A nanobody against a TRASH domain-containing protein

The surface our binder covered was built from strands, loops and a helical stretch near the target's C-terminus, and mixed hydrophobic side chains with exposed backbone and charged groups. The target was a TRASH domain-containing protein from the Parcubacteria group, and the binder a nanobody.

Target sequence: MSINLKGFLKKAGMHIEPEKKALDVICGMELDPAQVKFHVEHKNEVYYFCSLTCKNHFINNPEKYIG

Starting nanobody: QVQLVESGGGLVQAGGSLRLSCAASGFTATNYFTRWYRQAPGKEREWVAAINSVVGSTYYADSVKGRFTISRDNAKNTVYLQMNSLKPEDTAVYYCNVAEFTGGYISNDYWGQGTQVTVSA

A model of the two together, with the target as the first chain:
């Protein structure tokens, strides 16, 4: 049995910022923004990538992958 | 209300093929990925394949490249996973996932209930 820790802390009345999960918009991999080293800012949003290859695909044509 | 329903799982001999389907209903987002994950007994859930809703590009885990193909039929709002050259190590519950994104972050995600794939030697 596992406990939903985030839900448990909320019920205990502790102040927890919502945990954000990044999505590599090139490949669809879920990333922890605190752990990844490839990122870029585009139009005031931050985008994270699993690899330099994904980052470079985004830089070359950002709107292709995000509409 | 968003619902994802997987189907197409079953028992197949090694070397065989199966096609999984993930039918989505109640879903209106335009910026998302549809992803397949799998979980074998005693193992962590692992990512298998993904398709981007905007551009339709596809991505695969190394363990399935060349054997599995993800595709989308927009008219049916259904994503498929064609699994060829199946091996016993592909035995798992396969899950469909939809991850909506805003900026570089997941804004919503949804999971299906899973479909069992068993590959016998």
């Amino acid at each position: 049995m596992s406990i939903n820790l985030k839900g448990f802390l909320k019920k205990a009345g502790m102040h927890i910022e919502p945990e954000k999960k990044a999505l590599d918009v090139i490949c669809g991999m879920e990333l922890d923004p605190a752990q990844v080293k490839f990122h870029v800012e585009h139009k005031n949003e931050v985008y994270y990538f699993c690899s330099l290859t994904c980052k470079n695909h985004f830089i070359n044509n950002p709107e292709k992958y995000i509409g | 209300q968003v619902q994802l329903v997987e189907s197409g799982g079953g028992l197949v001999q090694a070397g065989g093929s199966l096609r999984l389907s993930c039918a989505a209903s109640g879903f209106t987002a335009t910026n998302y990925f549809t992803r397949w994950y799998r979980q074998a007994p005693g193992k962590e859930r692992e990512w298998v394949a993904a398709i981007n809703s905007v551009v339709g590009s596809t991505y695969y885990a190394d363990s399935v490249k060349g054997r599995f193909t993800i595709s989308r039929d927009n008219a049916k709002n259904t994503v498929y996973l064609q699994m060829n050259s199946l091996k016993p190590e592909d035995t798992a519950v396969y899950y469909c996932n939809v991850a909506e994104f805003t900026g570089g972050y997941i804004s919503n995600d949804y999971w299906g209930q899973g479909t069992q794939v068993t590959v016998s030697a």

Residues are numbered sequentially along each chain, not by an antibody scheme. Every structure and every effect on binding was computed, and none was measured. Each mutant was made from, and compared with, the best design so far, which I call the parent.

We began with G103A in CDR3, where the glycine only grazed target V25 and E45 through Y47. For predicted binding, the mutation was harmful. Alanine rested against target E45 and Y47, but neighbouring G104 lost its backbone hydrogen bond to target V46, so the methyl probably disturbed the loop's fit.

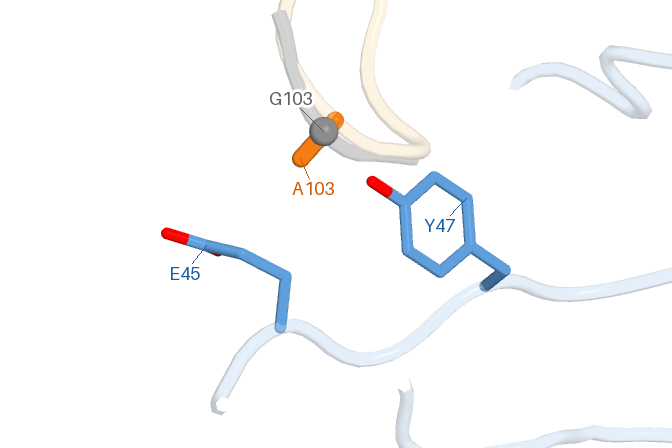
G103A beside target E45 and Y47, with the old side chain gray, the new one orange and target residues blue. Dashes in these pictures mark polar contacts in a single prediction; only those that persist from model to model count as bonds in the text.

Next came A50W+G104F. In CDR2, A50 had brushed target C27, while G104 made backbone hydrogen bonds to target L23 and V46. The mutant behaved in the model as a severely compromised binder. No reliable pose emerged, and either large ring may have lacked room.

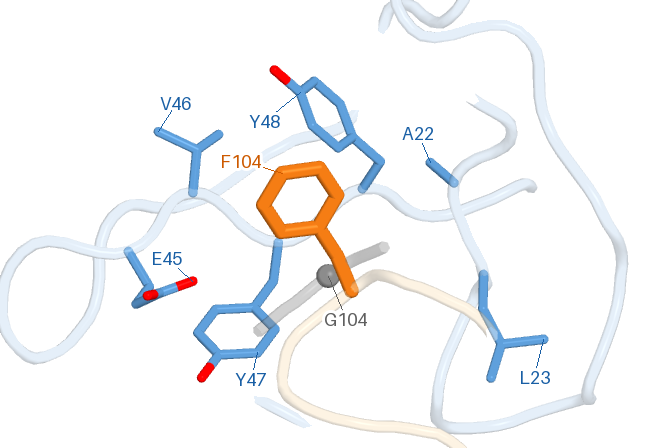
G104F with target A22, L23 and E45 through Y48.

With V55L we were evaluating a CDR2 valine that lay against target K64 and Y65, and the result was a looser predicted binder than the parent. Leucine kept both contacts, but binder N31 and N52 lost their hydrogen bonds to target backbone. Its shape may have nudged the loops out of place.

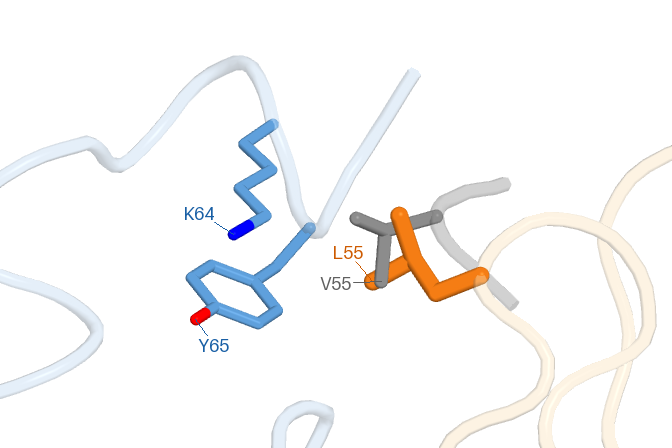
V55L with target K64 and Y65.

N31Y replaced a CDR1 asparagine that hydrogen-bonded to the backbone of target I66. Basically, it pushed predicted binding downward. Tyrosine leaned on target I66 and G67 without that bond, and binder R35 lost its salt bridge to target E30. A small polar group seemed to suit this spot better.

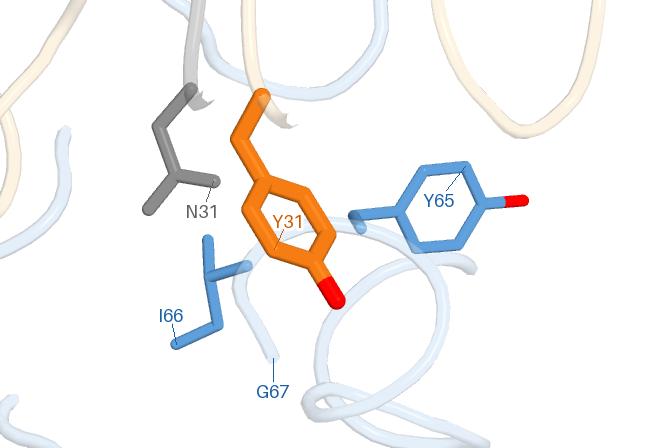
N31Y with target Y65, I66 and G67.

V55T+F101L changed the valine on target K64 and Y65 and a CDR3 phenylalanine on target L23, V25 and I66. Afterwards, the binder was predicted to bind much as before, and the parent stayed. Threonine kept only Y65, and leucine only L23. New contacts from binder Y59, Y105 and I106 perhaps compensated.

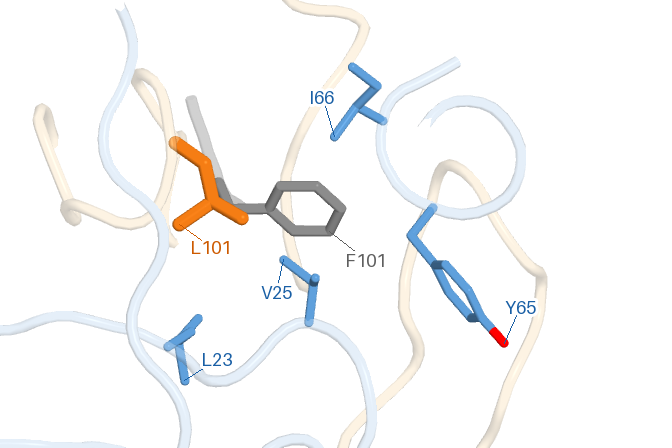
F101L with target L23, V25, Y65 and I66.

Y105E removed a CDR3 ring that nestled against target K20, A22 and Y48 and hydrogen-bonded to Y48. For modelled binding, this was very harmful. Glutamate merely skimmed target K20 through L23. Despite the nearby lysines, its charge apparently could not replace the ring's packing and hydrogen bond.

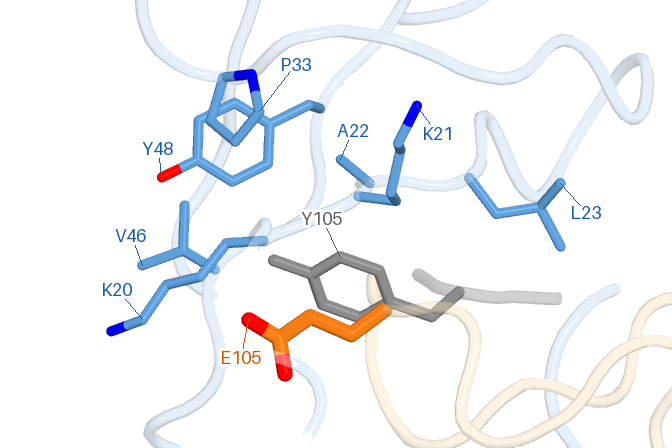
Y105E with target K20 through L23, P33, V46 and Y48.

N31D+R35N altered two CDR1 residues: N31 bonded to the backbone of target I66, and R35 to the backbone of target G28 and the charge of E30. This mutant was computed to be a much poorer binder. It had no dependable pose. Adding negative charge and removing positive charge near E30 could both have contributed.

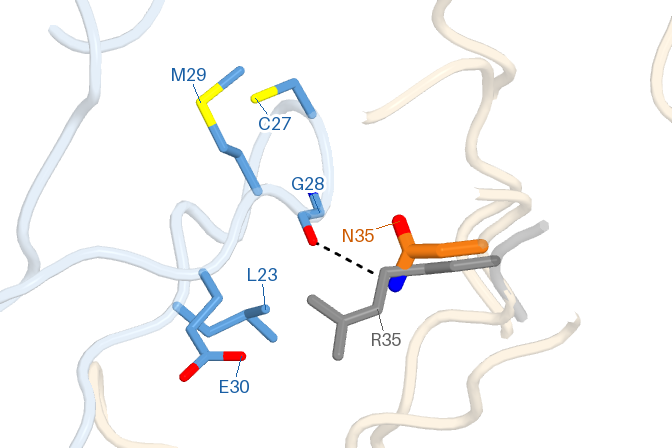
R35N with target L23 and C27 through E30.

In F33W+N52M we changed a CDR1 ring covering target L23 and V25 through G28, and a CDR2 asparagine hydrogen-bonded to the backbone of target V25 and Y65. The predicted binder was far looser than the parent. Tryptophan lost V25 and I26, and methionine simply lay against Y65. Crowding and the missing hydrogen bonds were both plausible causes.

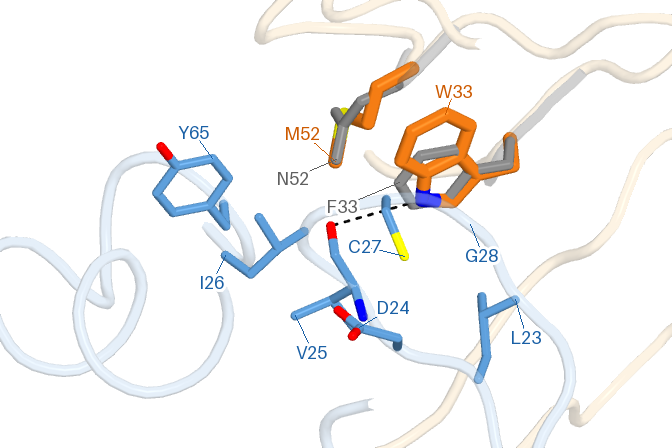
F33W+N52M with target L23 through G28 and Y65.

F33I+R35N took that same ring, along with the arginine paired with target G28 and E30. Together they pushed computed binding down. Isoleucine held target L23, V25 and G28, and asparagine kept the G28 bond but not the salt bridge. Binder Y59 also lost its bond to target I26 backbone. Neither mutation could be blamed alone.

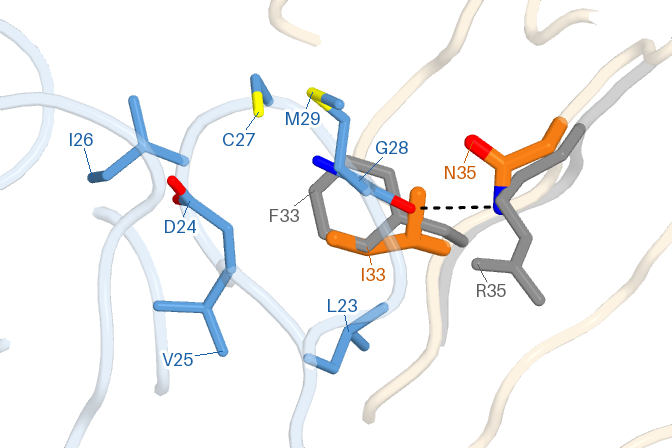
F33I+R35N with target L23 through M29.

F101E changed only the phenylalanine on target L23, V25 and I66. After it, the binder was expected to bind far more loosely. The model found no convincing pose, probably because burying a carboxylate against hydrophobic side chains is costly.

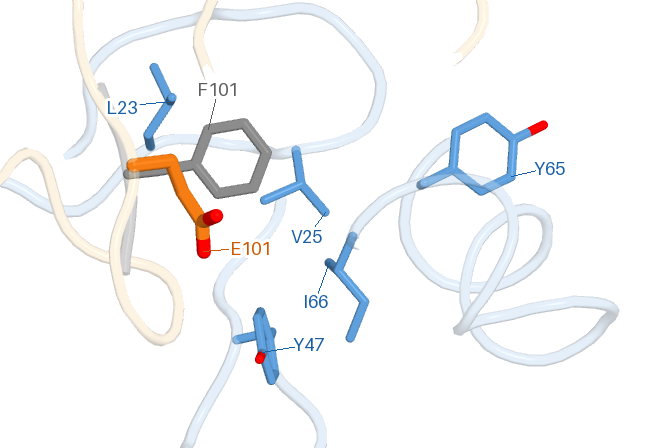
F101E with target L23, V25, Y47, Y65 and I66.

R35K exchanged the arginine that engaged target G28 and E30. For predicted binding this was beneficial, and the mutant became the parent. Lysine kept the G28 backbone bond, and binder I106 gained contact with target K21. The salt bridge disappeared, though, so the contacts did not readily explain the gain.

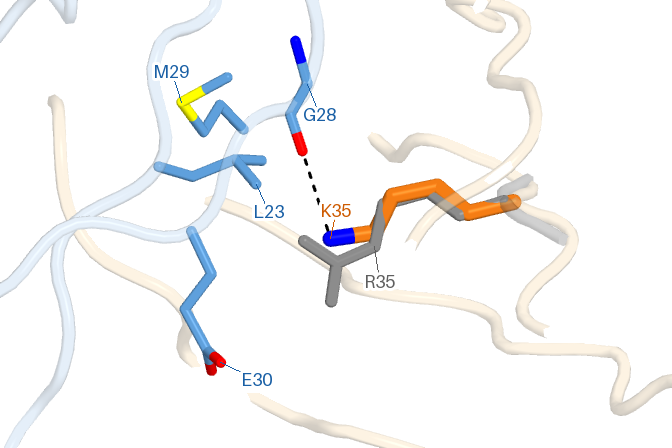
R35K with target L23, G28, M29 and E30.

V55Q+D109E changed the valine on target K64 and Y65 and a CDR3 aspartate near the like-charged target E30. The mutant behaved computationally as an improved binder, and both mutations were carried forward. Glutamine touched only K64, and glutamate still sat near E30. However, binder K35 now formed a salt bridge with E30, V54 reached target K64, and S57 met target Y65. The benefit may have come through these neighbours.

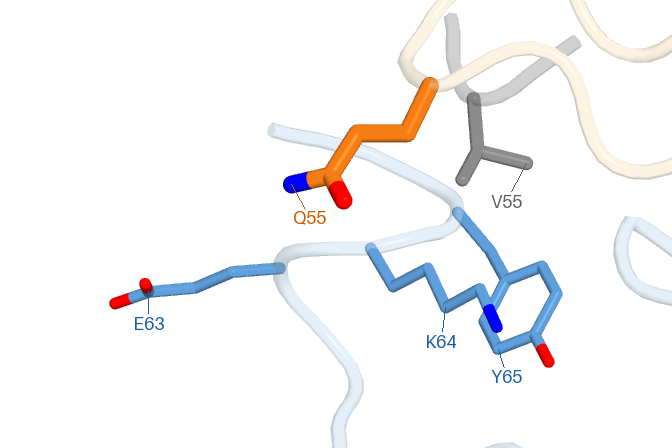
V55Q with target E63, K64 and Y65.

Then we evaluated F33V+A50S, at the ring now on target L23, V25, C27 and G28 and the alanine just brushing C27. The result was a tighter predicted binder, and our new parent. Valine kept all but C27, whose backbone now hydrogen-bonded to the serine. The smaller residue may have let the polar one approach, although neither was tested alone.

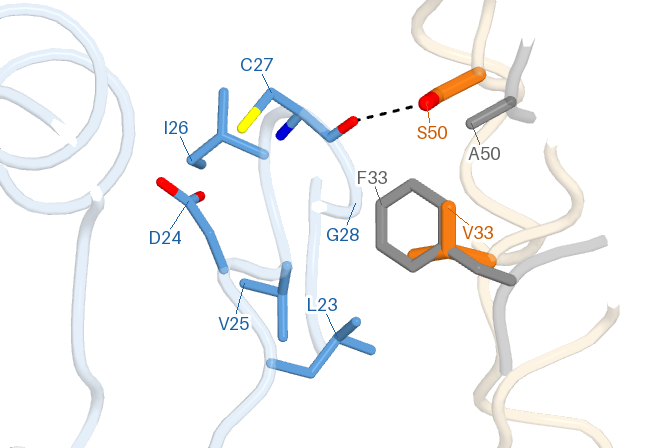
F33V+A50S with target L23 through G28.

S57K+F101V replaced a CDR2 serine resting on target Y65 and the phenylalanine on target L23, V25 and I66. It pushed predicted binding sharply downward. Lysine hardly reached Y65, valine kept only L23, and binder N52 lost its hold on Y65. Leucine at 101 had shed the same contacts in a tolerated mutant, so losing Y65 may have mattered too.

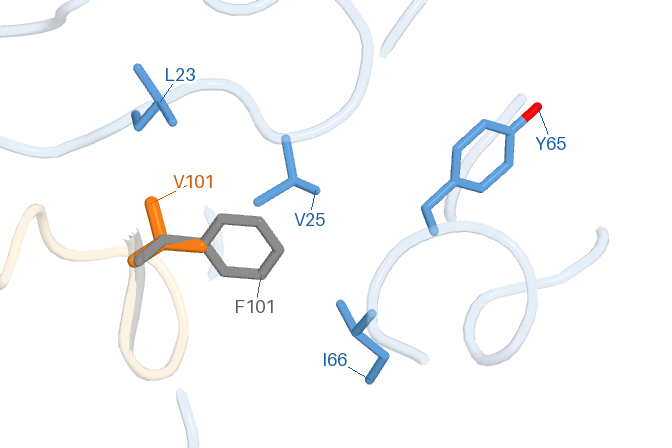
F101V with target L23, V25, Y65 and I66.

V54P+A99V changed a CDR2 valine spanning target K64 through I66 and a CDR3 alanine on target L23. With these, the binder was predicted to bind much more weakly. Proline touched only Y65, the new valine stayed on L23, and binder V33 lost target V25. A stiffened loop or crowding near L23 could have been responsible.

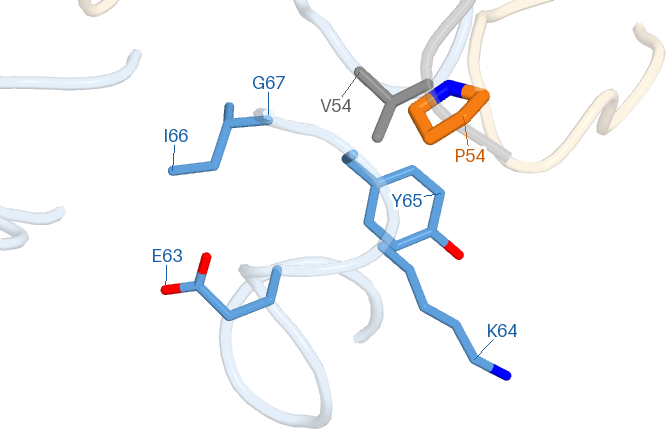
V54P with target E63 through G67.

K35H+N52L replaced the lysine on target G28 and E30 and the asparagine bonded to the backbone of target V25 and Y65. The modelled effect was very harmful. Histidine made only a hydrogen bond to E30, and leucine shifted onto target C27 and G28. New backbone bonds from binder Q55 apparently could not make up for those lost.

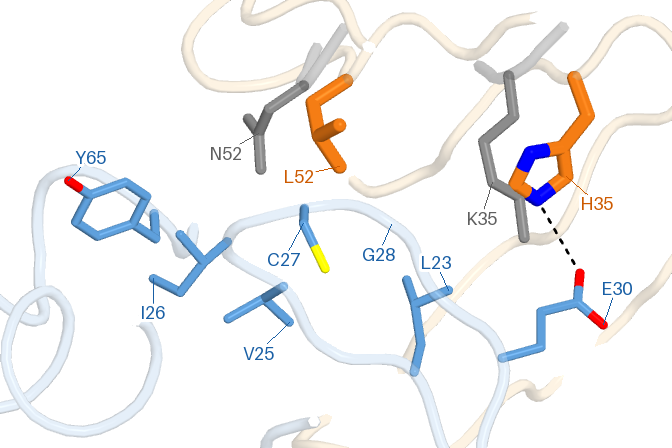
K35H+N52L with target L23, V25 through G28, E30 and Y65.

S50G+A99Y changed the serine bonded to target C27 backbone and the alanine on target L23. The mutant emerged as a badly compromised binder in the prediction. Glycine made no lasting contact, while tyrosine touched L23 and hydrogen-bonded to target E30. Binder V33 again lost target V25, suggesting that bulk at 99 displaced it, though the missing serine bond may also have counted.

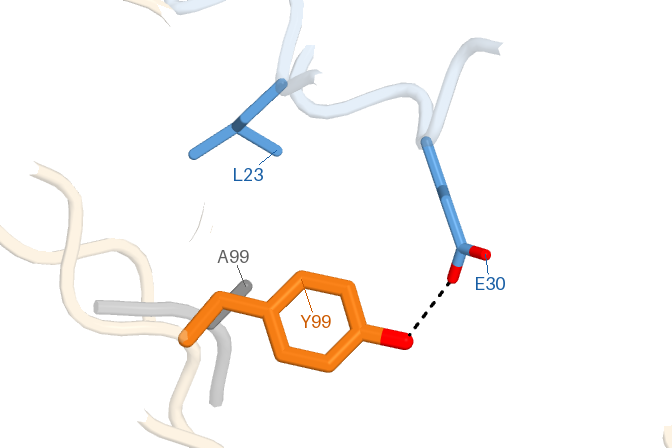
A99Y with target L23 and E30.

With I106R we evaluated a CDR3 isoleucine that lay along target K21, A22, L23 and E30 and bonded to K21 backbone. The predicted binder was looser than the parent. Arginine kept K21 and formed a salt bridge with E30, but gave up A22 and L23, and binder K35 lost its own bridge. Hydrophobic packing had seemingly been spent on merely relocating a charge pair.

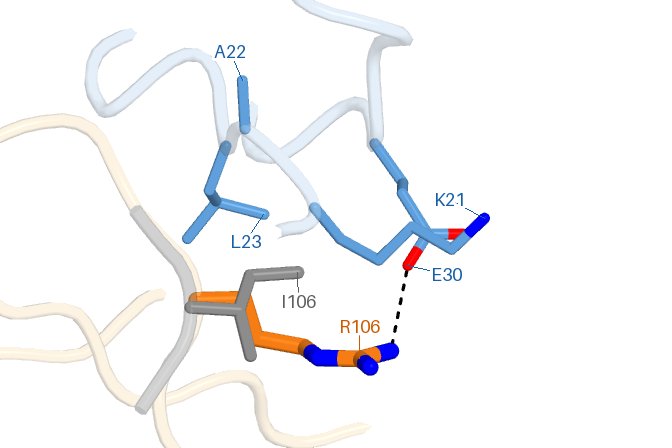
I106R with target K21, A22, L23 and E30.

The best design overall therefore carried F33V+R35K+A50S+V55Q+D109E. It was predicted to bind far better than the start, with a confidently modelled interface.

Final nanobody: QVQLVESGGGLVQAGGSLRLSCAASGFTATNYVTKWYRQAPGKEREWVASINSVQGSTYYADSVKGRFTISRDNAKNTVYLQMNSLKPEDTAVYYCNVAEFTGGYISNEYWGQGTQVTVSA

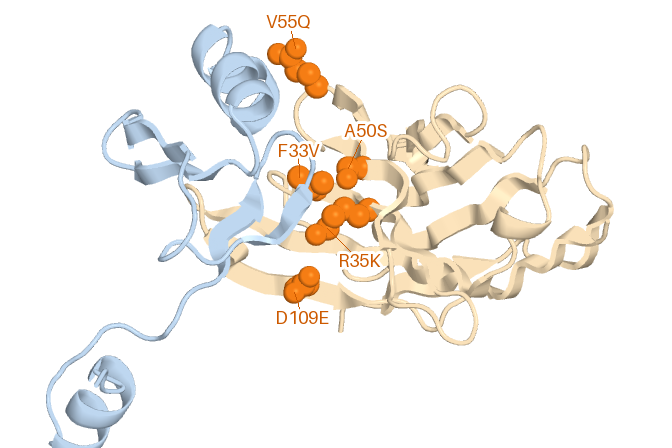
The whole final complex, with the target pale blue, the binder pale orange and side chains that differ from the start as orange spheres.

So what did this target want? The predictions favored hydrophobic cover around target L23 and V25, supplied by binder V33, F101 and I106, plus the ring of binder Y105 against target Y48. They favored compact polar residues facing exposed target backbone: binder N31 at I66, S50 at C27, and N52 at V25 and Y65. Lysine was preferred at binder position 35, beside target G28 and E30, while V54, Q55 and S57 lined the target's K64 to I66 stretch. Binder G103 and G104 were best left as glycines, with G104 and I106 pairing backbone to backbone with the target.

The predictions disfavored charge in place of the packing residues at binder positions 101, 105 and 106. Mutants with extra bulk at 31, 50, 99, 103 or 104, or a hydrophobic residue at 52, also fared worse, although many carried a second mutation that could share the blame.